Q: The target is an HPr domain-containing protein: MKERKIRLQSVEDAKNFVKVTTECDFDVDLCDNSIIIDAKSIIGVLSMDLRHVLMVRYYGENEALEAFLDNHMNGIVKIA

The starting binder is a nanobody: QVQLVESGGGLVQPGGSLRLSCAASGFTGEDYADYWVRQPPGKGLEWVSGINTIGGSIIYADSVEGRFTIIRDNDKKMVYLQMTSLKTEDTAVYYCAKGVPAPDGRVFFYEGQGTQVTVSS

Structure prediction before any mutation:
């Protein structure tokens, strides 16, 4: 299981996140403390408090997901 | 029995206003989120606005920000969507929804039956 921190700073960030998670052939969870949301559900993701740093949990590998997570950790755009 | 019932829809001219209401009943625990989605004719569901109940954060879709206001009244178990400066592209069936956490922390979403909003000259 992989656990990655993420910050989604806008509705657009959330939409782009769900576009990436829906391309994964494995389940992806988005977590805040004890709350668990299906990361493939745009409605679920937008229901969370996006001011928080959230936890992404999954079993599997997907290049686009890893790149997205790298670029949205703590709201800082990672420059390659 | 949990139930959400929307009301307040109708026919309005462009530039007009409507206030949608959402009455919740049968919910016994704390909710996690309240939100509005809409389905324009021949299209899929589009998220409109929501309130996270834990932190109180409010988010709007870009297409409605500045025109729509989501309002929550916990005492009356009501959620409202105040819509102003309506456009023809706001024509849709509007659904209110509620996210409720299960004991294991996974959130389940409930939606009502919808209320029609038609914006036309």
């Amino acid at each position: 299981m992989k656990e990655r921190k993420i910050r989604l700073q806008s509705v657009e960030d959330a939409k782009n996140f769900v576009k990436v998670t829906t391309e994964c052939d494995f389940d992806v969870d988005l977590c805040d403390n004890s709350i668990i949301i299906d990361a493939k559900s745009i409605i679920g993701v937008l229901s969370m408090d996006l001011r928080h740093v959230l936890m992404v949990r999954y079993y599997g590998e997907n290049e686009a997901l890893e790149a997205f997570l790298d670029n949205h950790m703590n709201g800082i755009v990672k420059i390659a | 029995q949990v139930q959400l019932v929307e009301s307040g829809g109708g026919l309005v001219q462009p530039g007009g206003s409507l206030r949608l209401s959402c009455a919740a009943s049968g919910f016994t625990g704390e909710d996690y989120a309240d939100y509005w989605v809409r389905q324009p004719p021949g299209k899929g569901l589009e998220w409109v606005s929501g309130i996270n109940t834990i932190g109180g954060s409010i988010i709007y879709a870009d297409s409605v920000e500045g025109r729509f206001t989501i309002i929550r009244d916990n005492d009356k178990k009501m959620v409202y969507l105040q819509m102003t400066s309506l456009k023809t592209e706001d024509t849709a069936v509007y659904y209110c929804a509620k996210g409720v956490p299960a004991p294991d922390g996974r959130v389940f979403f409930y939606e009502g039956q919808g209320t029609q909003v038609t914006v036309s000259s």

Where do they meet?

A: The site spans the target's strand residues Asp29 and Ile35 to Ile37, a helical patch including Ile43, Gly44, Leu46 and Ser47, and loop residues Met48, Asp49 and Arg51. Numbering runs sequentially along each chain, not by an antibody scheme. None of these binders has been made or assayed, so all structures and binding effects are predictions.

Q: What does Tyr35→Ile/Gly105→Met/Phe109→Val do to the binder? Tyr35 touches target Ile43, Gly105 pairs backbones with target Ile36, and Phe109 covers target Ile37, Ile43, Gly44 and Ser47.

A: It underperforms badly in silico, with no reliable binding pose. Shrinking two aromatics may uncover the helix, and methionine may strain the backbone pairing, but the effects cannot be separated.

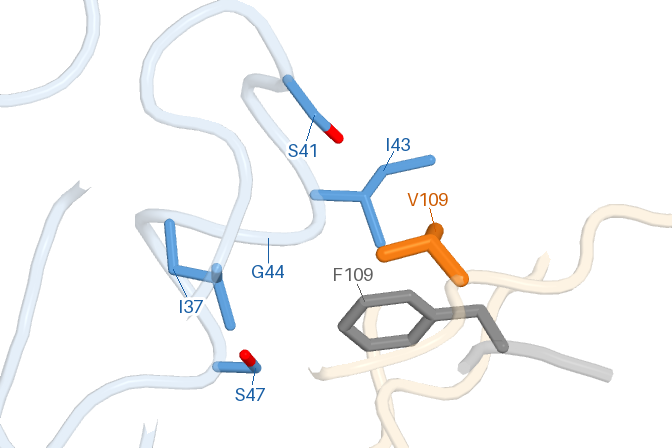
Binder Phe109→Val is shown near target Ile37, Ile43 and Ser47, with the old side chain gray, the new one orange and target residues blue. Only one of the repeated predictions is pictured each time, with dashes for its possible hydrogen bonds; some don't hold up in repeat predictions, and the text doesn't count them.

Q: What about Tyr35→Phe/Gly55→Thr? Tyr35 rests on target Ile43, and Gly55's backbone hydrogen-bonds to target Arg51.

A: This candidate is predicted to stabilize the complex and becomes the running best. Phe35 keeps the contact with target Ile43, while Thr55 touches and hydrogen-bonds to target Asp49 instead of Arg51. Binder Pro101 loses its packing against target Ile35. Either removing a hydroxyl beside a nonpolar surface or adding one beside a carboxylate could help.

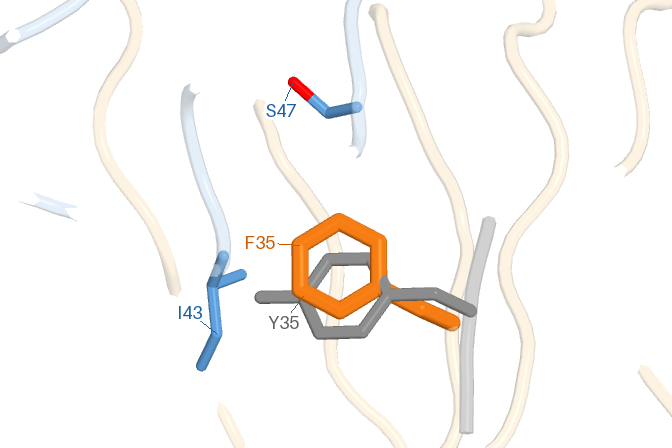
Binder Tyr35→Phe appears beside target Ile43 and Ser47.

Q: And Asp104→Arg/Gly105→Lys? Asp104 grazes target Ser34 and Ile36, and Gly105 bonds to the latter's backbone.

A: The pair is predicted to destabilize the complex greatly, and no convincing pose emerges. The loop may need glycine's backbone freedom, or may not tolerate the added positive charge.

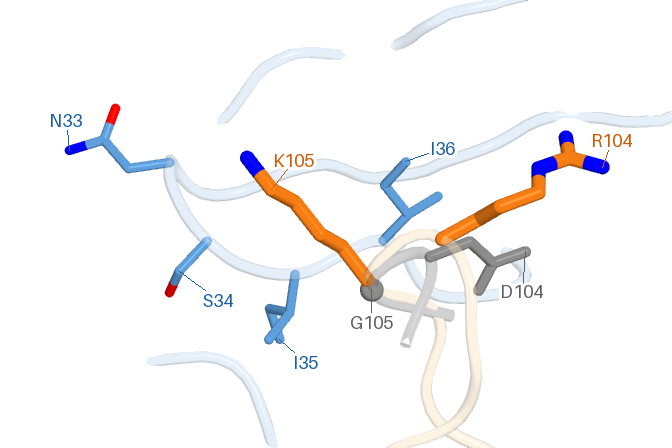
Binder Asp104→Arg/Gly105→Lys is drawn with target Asn33 through Ile36.

Q: Asp104→Tyr/Arg106→Phe replaces that peripheral aspartate and an arginine salt-bridged to target Asp29. How does it fare?

A: It underperforms the running best by a wide margin in silico, with no dependable placement. Phenylalanine cannot pair with a carboxylate, so the missing salt bridge is a plausible cause.

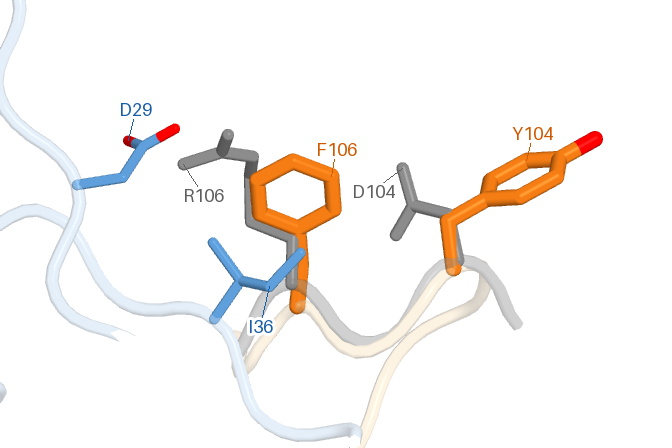
Target Asp29 and Ile36 accompany binder Asp104→Tyr/Arg106→Phe.

Q: What of Pro101→Val/Gly105→Ala/Arg106→Gly? Pro101 now only brushes target Ile35, while the other two hold target Ile36 and Asp29.

A: Strong destabilization is predicted, and the pose is uncertain. Removing the arginine's charge while restricting its neighbor's backbone may undo both polar links.

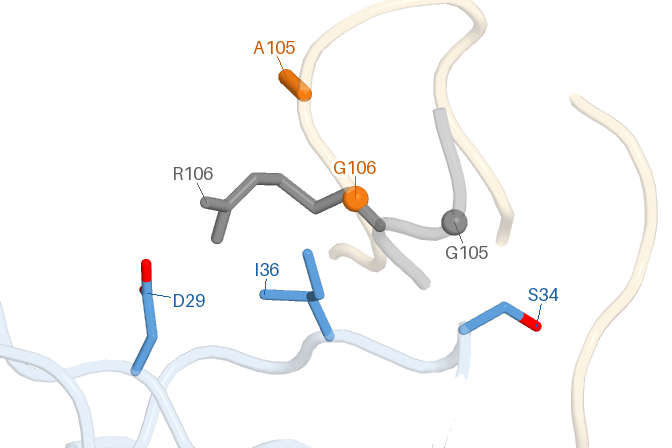
Binder Gly105→Ala/Arg106→Gly is shown with target Asp29, Ser34 and Ile36.

Q: How about Tyr32→Phe/Ser57→Gly/Arg106→Gln? Tyr32 lies against target Ile35, Ser47 and Met48, Ser57 touches target Asp49, and Arg106 pairs with target Asp29.

A: In silico it underperforms severely, without a trustworthy pose. Glutamine is polar but neutral, which again suggests the salt bridge, though the other mutations may contribute.

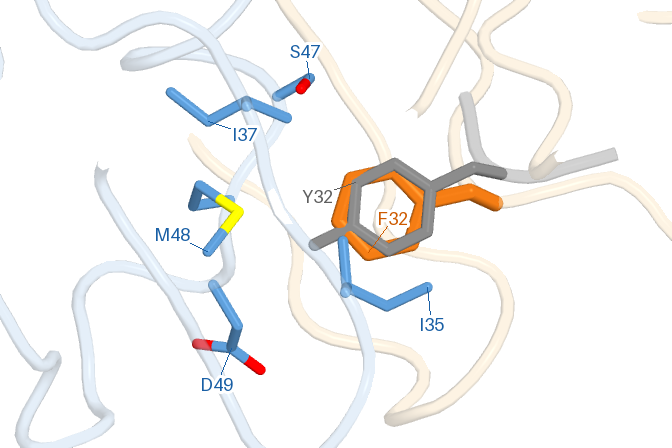
Binder Tyr32→Phe appears with target Ile35, Ser47 and Met48.

Q: Binder Ala33 sits against target Ser47. What happens with Ala33→Asn?

A: This one mutation is predicted to destabilize the complex sharply, leaving no clear binding mode. There is probably too little room for a larger, polar side chain.

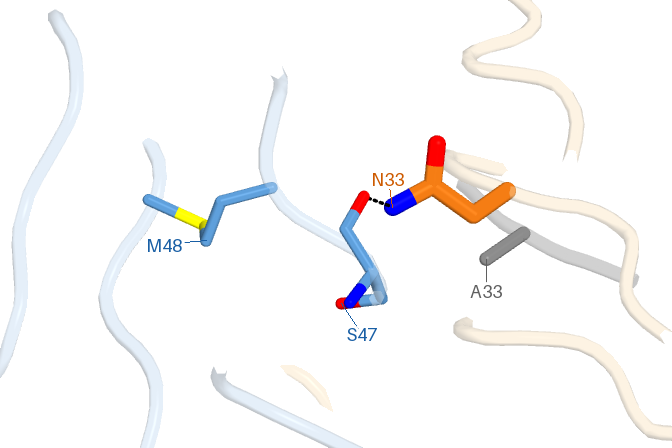
Binder Ala33→Asn is drawn beside target Ser47 and Met48.

Q: And Phe109→Trp, where the binder's ring currently covers target Ile37, Ile43 and Gly44?

A: It outperforms in silico and becomes the running best. Trp109 covers target Ile43, Gly44 and Ser47, and the broader ring plausibly fills the space over the glycine, which has no side chain. Binder Ile59 and Arg106 gain packing against target Leu46 and Ile36, respectively. Binder Ala33 and Val37 lose packing against the helix, and Thr55 loses its bond to target Asp49.

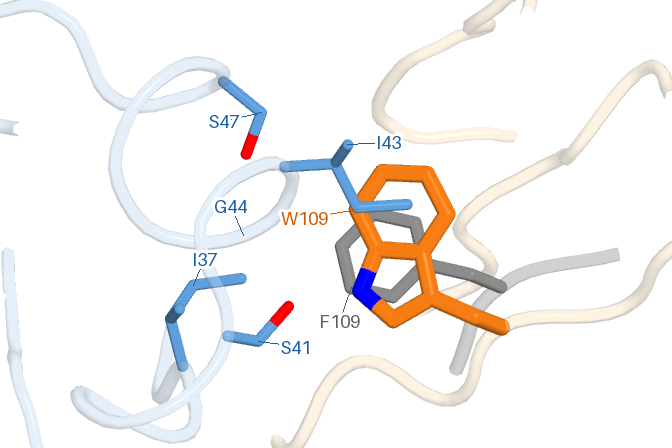
Binder Phe109→Trp is shown with target Ile37, Ile43, Gly44 and Ser47.

Q: Binder Thr55 now only skims target Asp49 and Arg51. What does Thr55→Trp do?

A: Predicted stability is about unchanged, so Thr55 stays. Trp55 lies against target Met48 and Asp49, and binder Tyr32 gains hydrogen bonds to target Ser47. The contacts don't explain the lack of benefit.

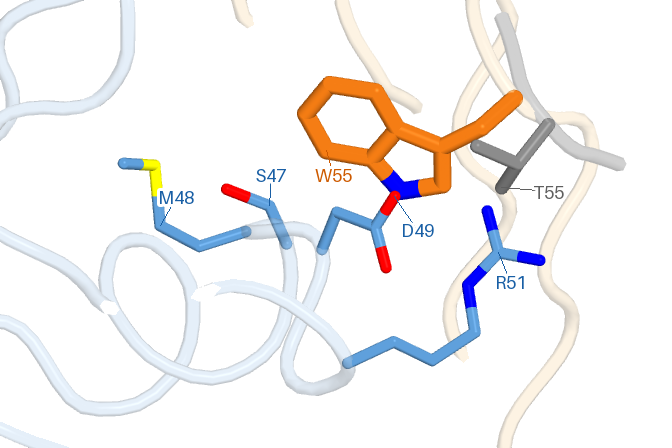
Binder Thr55→Trp appears near target Ser47, Met48, Asp49 and Arg51.

Q: What about Pro103→Ser, at a binder position with no lasting target contact?

A: It roughly ties in silico and is not kept. Serine makes no lasting contact either, suggesting that the loop can do without proline's rigidity here.

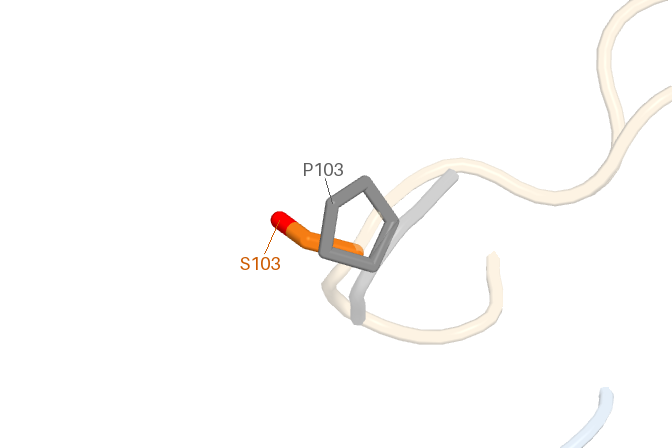
Binder Pro103→Ser is shown with no target residue near enough to draw.

Q: And Tyr32→Asp/Ala33→Thr/Gly105→Leu? Tyr32 touches target Ile35 and Ser47, Ala33 grazes that serine, and Gly105 bonds to target Ile36.

A: The candidate underperforms heavily in silico and has no credible pose. Lost aromatic packing, crowding at position 33 and a strained loop are all possible causes.

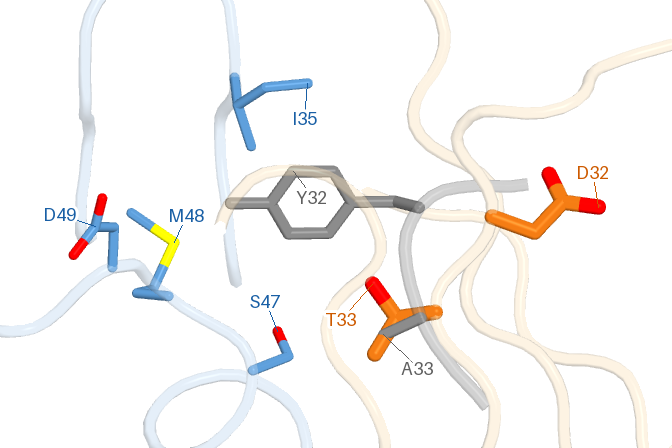
Binder Tyr32→Asp/Ala33→Thr is laid onto the earlier design's pose, beside target Ile35, Ser47 and Met48.

Q: How does Arg106→Met/Val107→Ile/Trp109→Tyr compare? Arg106 engages target Asp29 and Ile36, Val107 pairs backbones with target Ile36 and touches Ile35 and Ile37 on either side, and Trp109 covers the helix.

A: It is predicted to destabilize the complex severely, with no reliable placement. Methionine keeps length but loses charge, and the other two mutations may spoil the shape match.

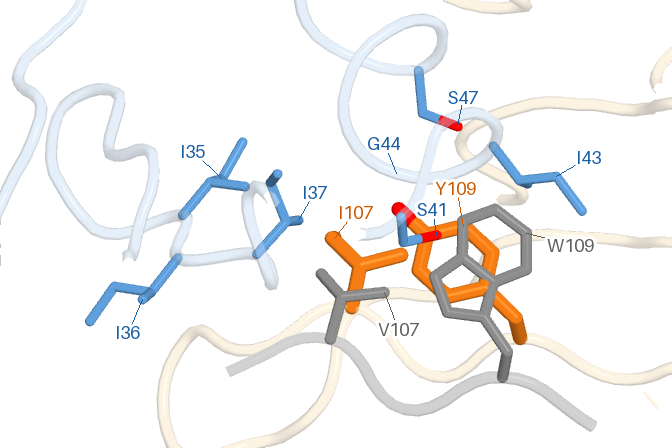
Binder Val107→Ile/Trp109→Tyr is drawn with target Ile35 through Ile37, Ile43 and Gly44.

Q: What of Tyr32→Arg/Phe35→Tyr/Trp109→Phe? Tyr32 meets target Ile35, Phe35 meets target Ile43 and Leu46, Trp109 meets target Ile43 and Gly44, and all three touch target Ser47.

A: It underperforms greatly in silico, though it keeps a pose. Arg32 touches target Ile35 and bonds to target Ser47's backbone, while Tyr35 bonds to the backbone of target Ile43 and Ser47. Phe109 doesn't reach that serine, and binder Arg106 and Val107 lose some packing on the strand. The new hydrogen bonds apparently fail to repay the lost packing.

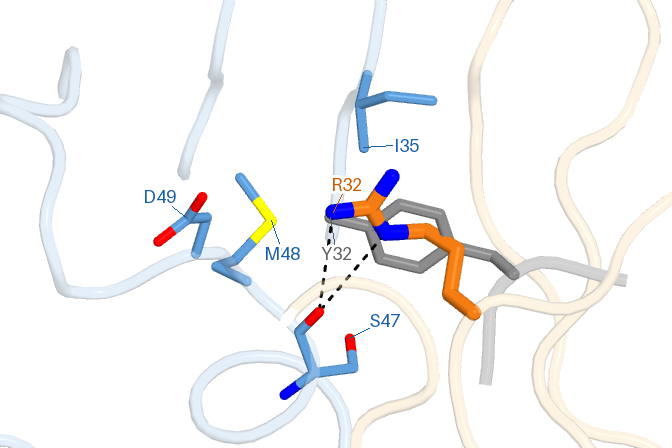
Binder Tyr32→Arg appears with target Ile35, Ser47, Met48 and Asp49.

Q: Binder Arg106 salt-bridges to target Asp29 and leans on target Ile36. What follows from Arg106→Lys?

A: A large destabilization is predicted, and no convincing pose remains. Positive charge alone seems insufficient. Arginine's longer reach and flat guanidinium group, able to bond to both carboxylate oxygens, probably matter.

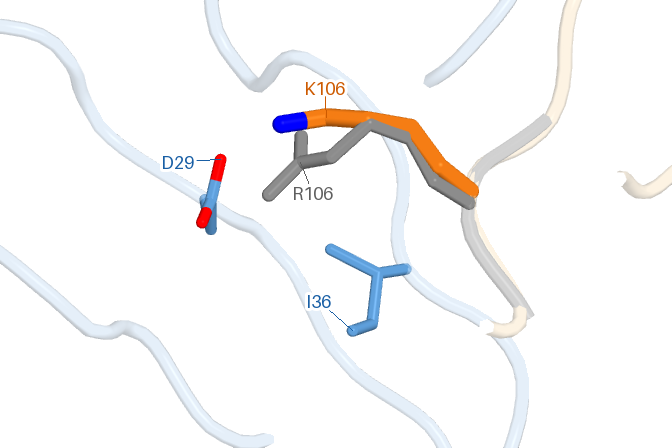
Binder Arg106→Lys is shown beside target Asp29 and Ile36.

Q: And Phe35→Tyr/Thr55→Asn? Phe35 contacts target Ile43, Leu46 and Ser47, while Thr55 hardly reaches target Asp49 and Arg51.

A: This pair underperforms by far in silico, its pose unresolved. Burying a hydroxyl against the helix may be costly, but other designs keep a pose with binder Tyr35, so it is unlikely to be the whole explanation.

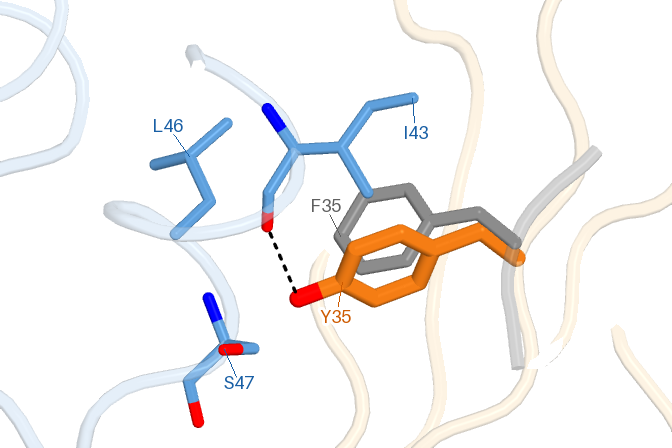
Target Ile43, Leu46 and Ser47 are drawn with binder Phe35→Tyr.

Q: What about Thr55→Trp/Pro101→Val/Phe108→Asn? Thr55 skims the target loop, Pro101 brushes target Ile35, and Phe108 has no persistent target contact.

A: Predicted to stabilize the complex, this candidate becomes the running best. Trp55 lies on target Met48 and Asp49 and bonds to target Ser47's backbone, and binder Tyr32 gains hydrogen bonds to that serine. Val101 packs against target Ile35, while Asn108 makes no lasting contact. Binder Arg106 and Val107 give up packing on target Ile36 and Ile35, respectively. Since Thr55→Trp alone is neutral, the gain probably needs at least one of the other mutations.

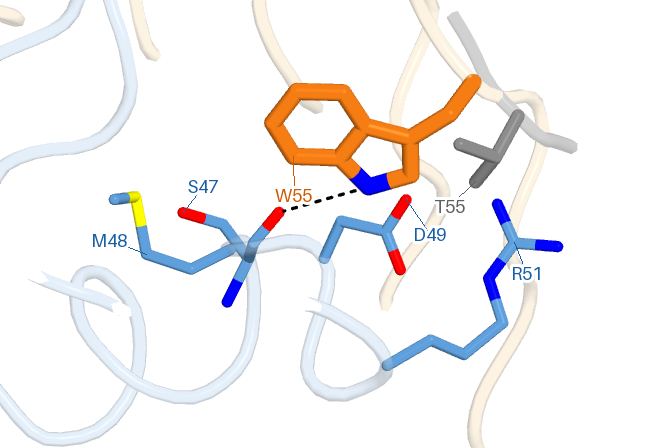
Binder Thr55→Trp is drawn with target Ser47, Met48, Asp49 and Arg51.

Q: How does Tyr32→Arg/Asp34→Met/Trp109→Phe fare? Tyr32 touches target Ile35 and bonds to target Ser47, Asp34 has no regular target partner, and Trp109 covers the helix.

A: It underperforms in silico. Arg32 keeps the contact with target Ile35 and the bond to target Ser47's backbone, but not the bond to its side chain. Binder Phe109 and Phe35 don't pack against that serine, though Ala33 now does. A looser fit around the serine may be responsible.

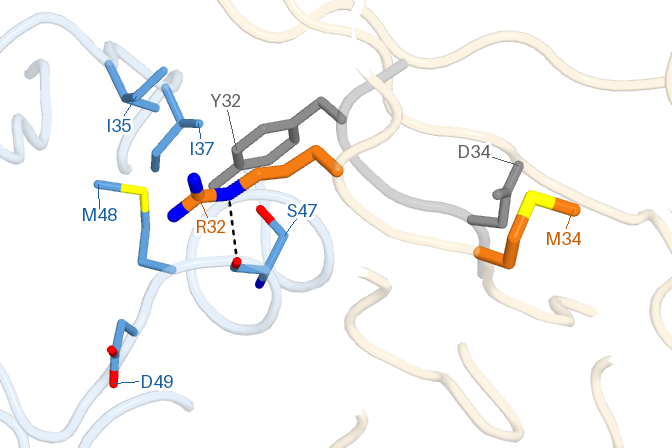
Binder Tyr32→Arg/Asp34→Met appears with target Ile35, Ile37, Ser47 and Met48.

Q: Which design is best overall?

A: The one carrying Tyr35→Phe/Gly55→Trp/Pro101→Val/Phe108→Asn/Phe109→Trp far outperforms the start in silico and has a confidently predicted interface. Its sequence is: QVQLVESGGGLVQPGGSLRLSCAASGFTGEDYADFWVRQPPGKGLEWVSGINTIWGSIIYADSVEGRFTIIRDNDKKMVYLQMTSLKTEDTAVYYCAKGVVAPDGRVNWYEGQGTQVTVSS

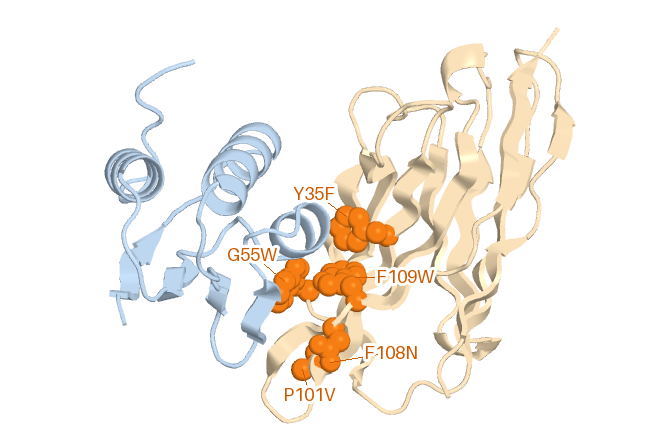
The whole complex shows the target in pale blue and the binder in pale orange, with side chains that differ from the start as orange spheres.

Q: What does this target want from a binder?

A: Along the target's strands, the predictions favor binder Gly105 and Val107 pairing backbones with target Ile36, Val101 against target Ile35, and specifically arginine at 106 for target Asp29. Over the helix they favor aromatics, binder Phe35 and Trp109, with Trp47 and Ile59 covering target Leu46. Binder Tyr32, Asn52 and Trp55 supply hydrogen bonds to target Ser47.

They disfavor asparagine in place of the binder's small Ala33, and even lysine in place of Arg106. Candidates that replace binder Tyr32 or Gly105, restore Tyr35 or shrink residue 109 also underperform in silico, although those mutations always come with others, so their individual costs are uncertain.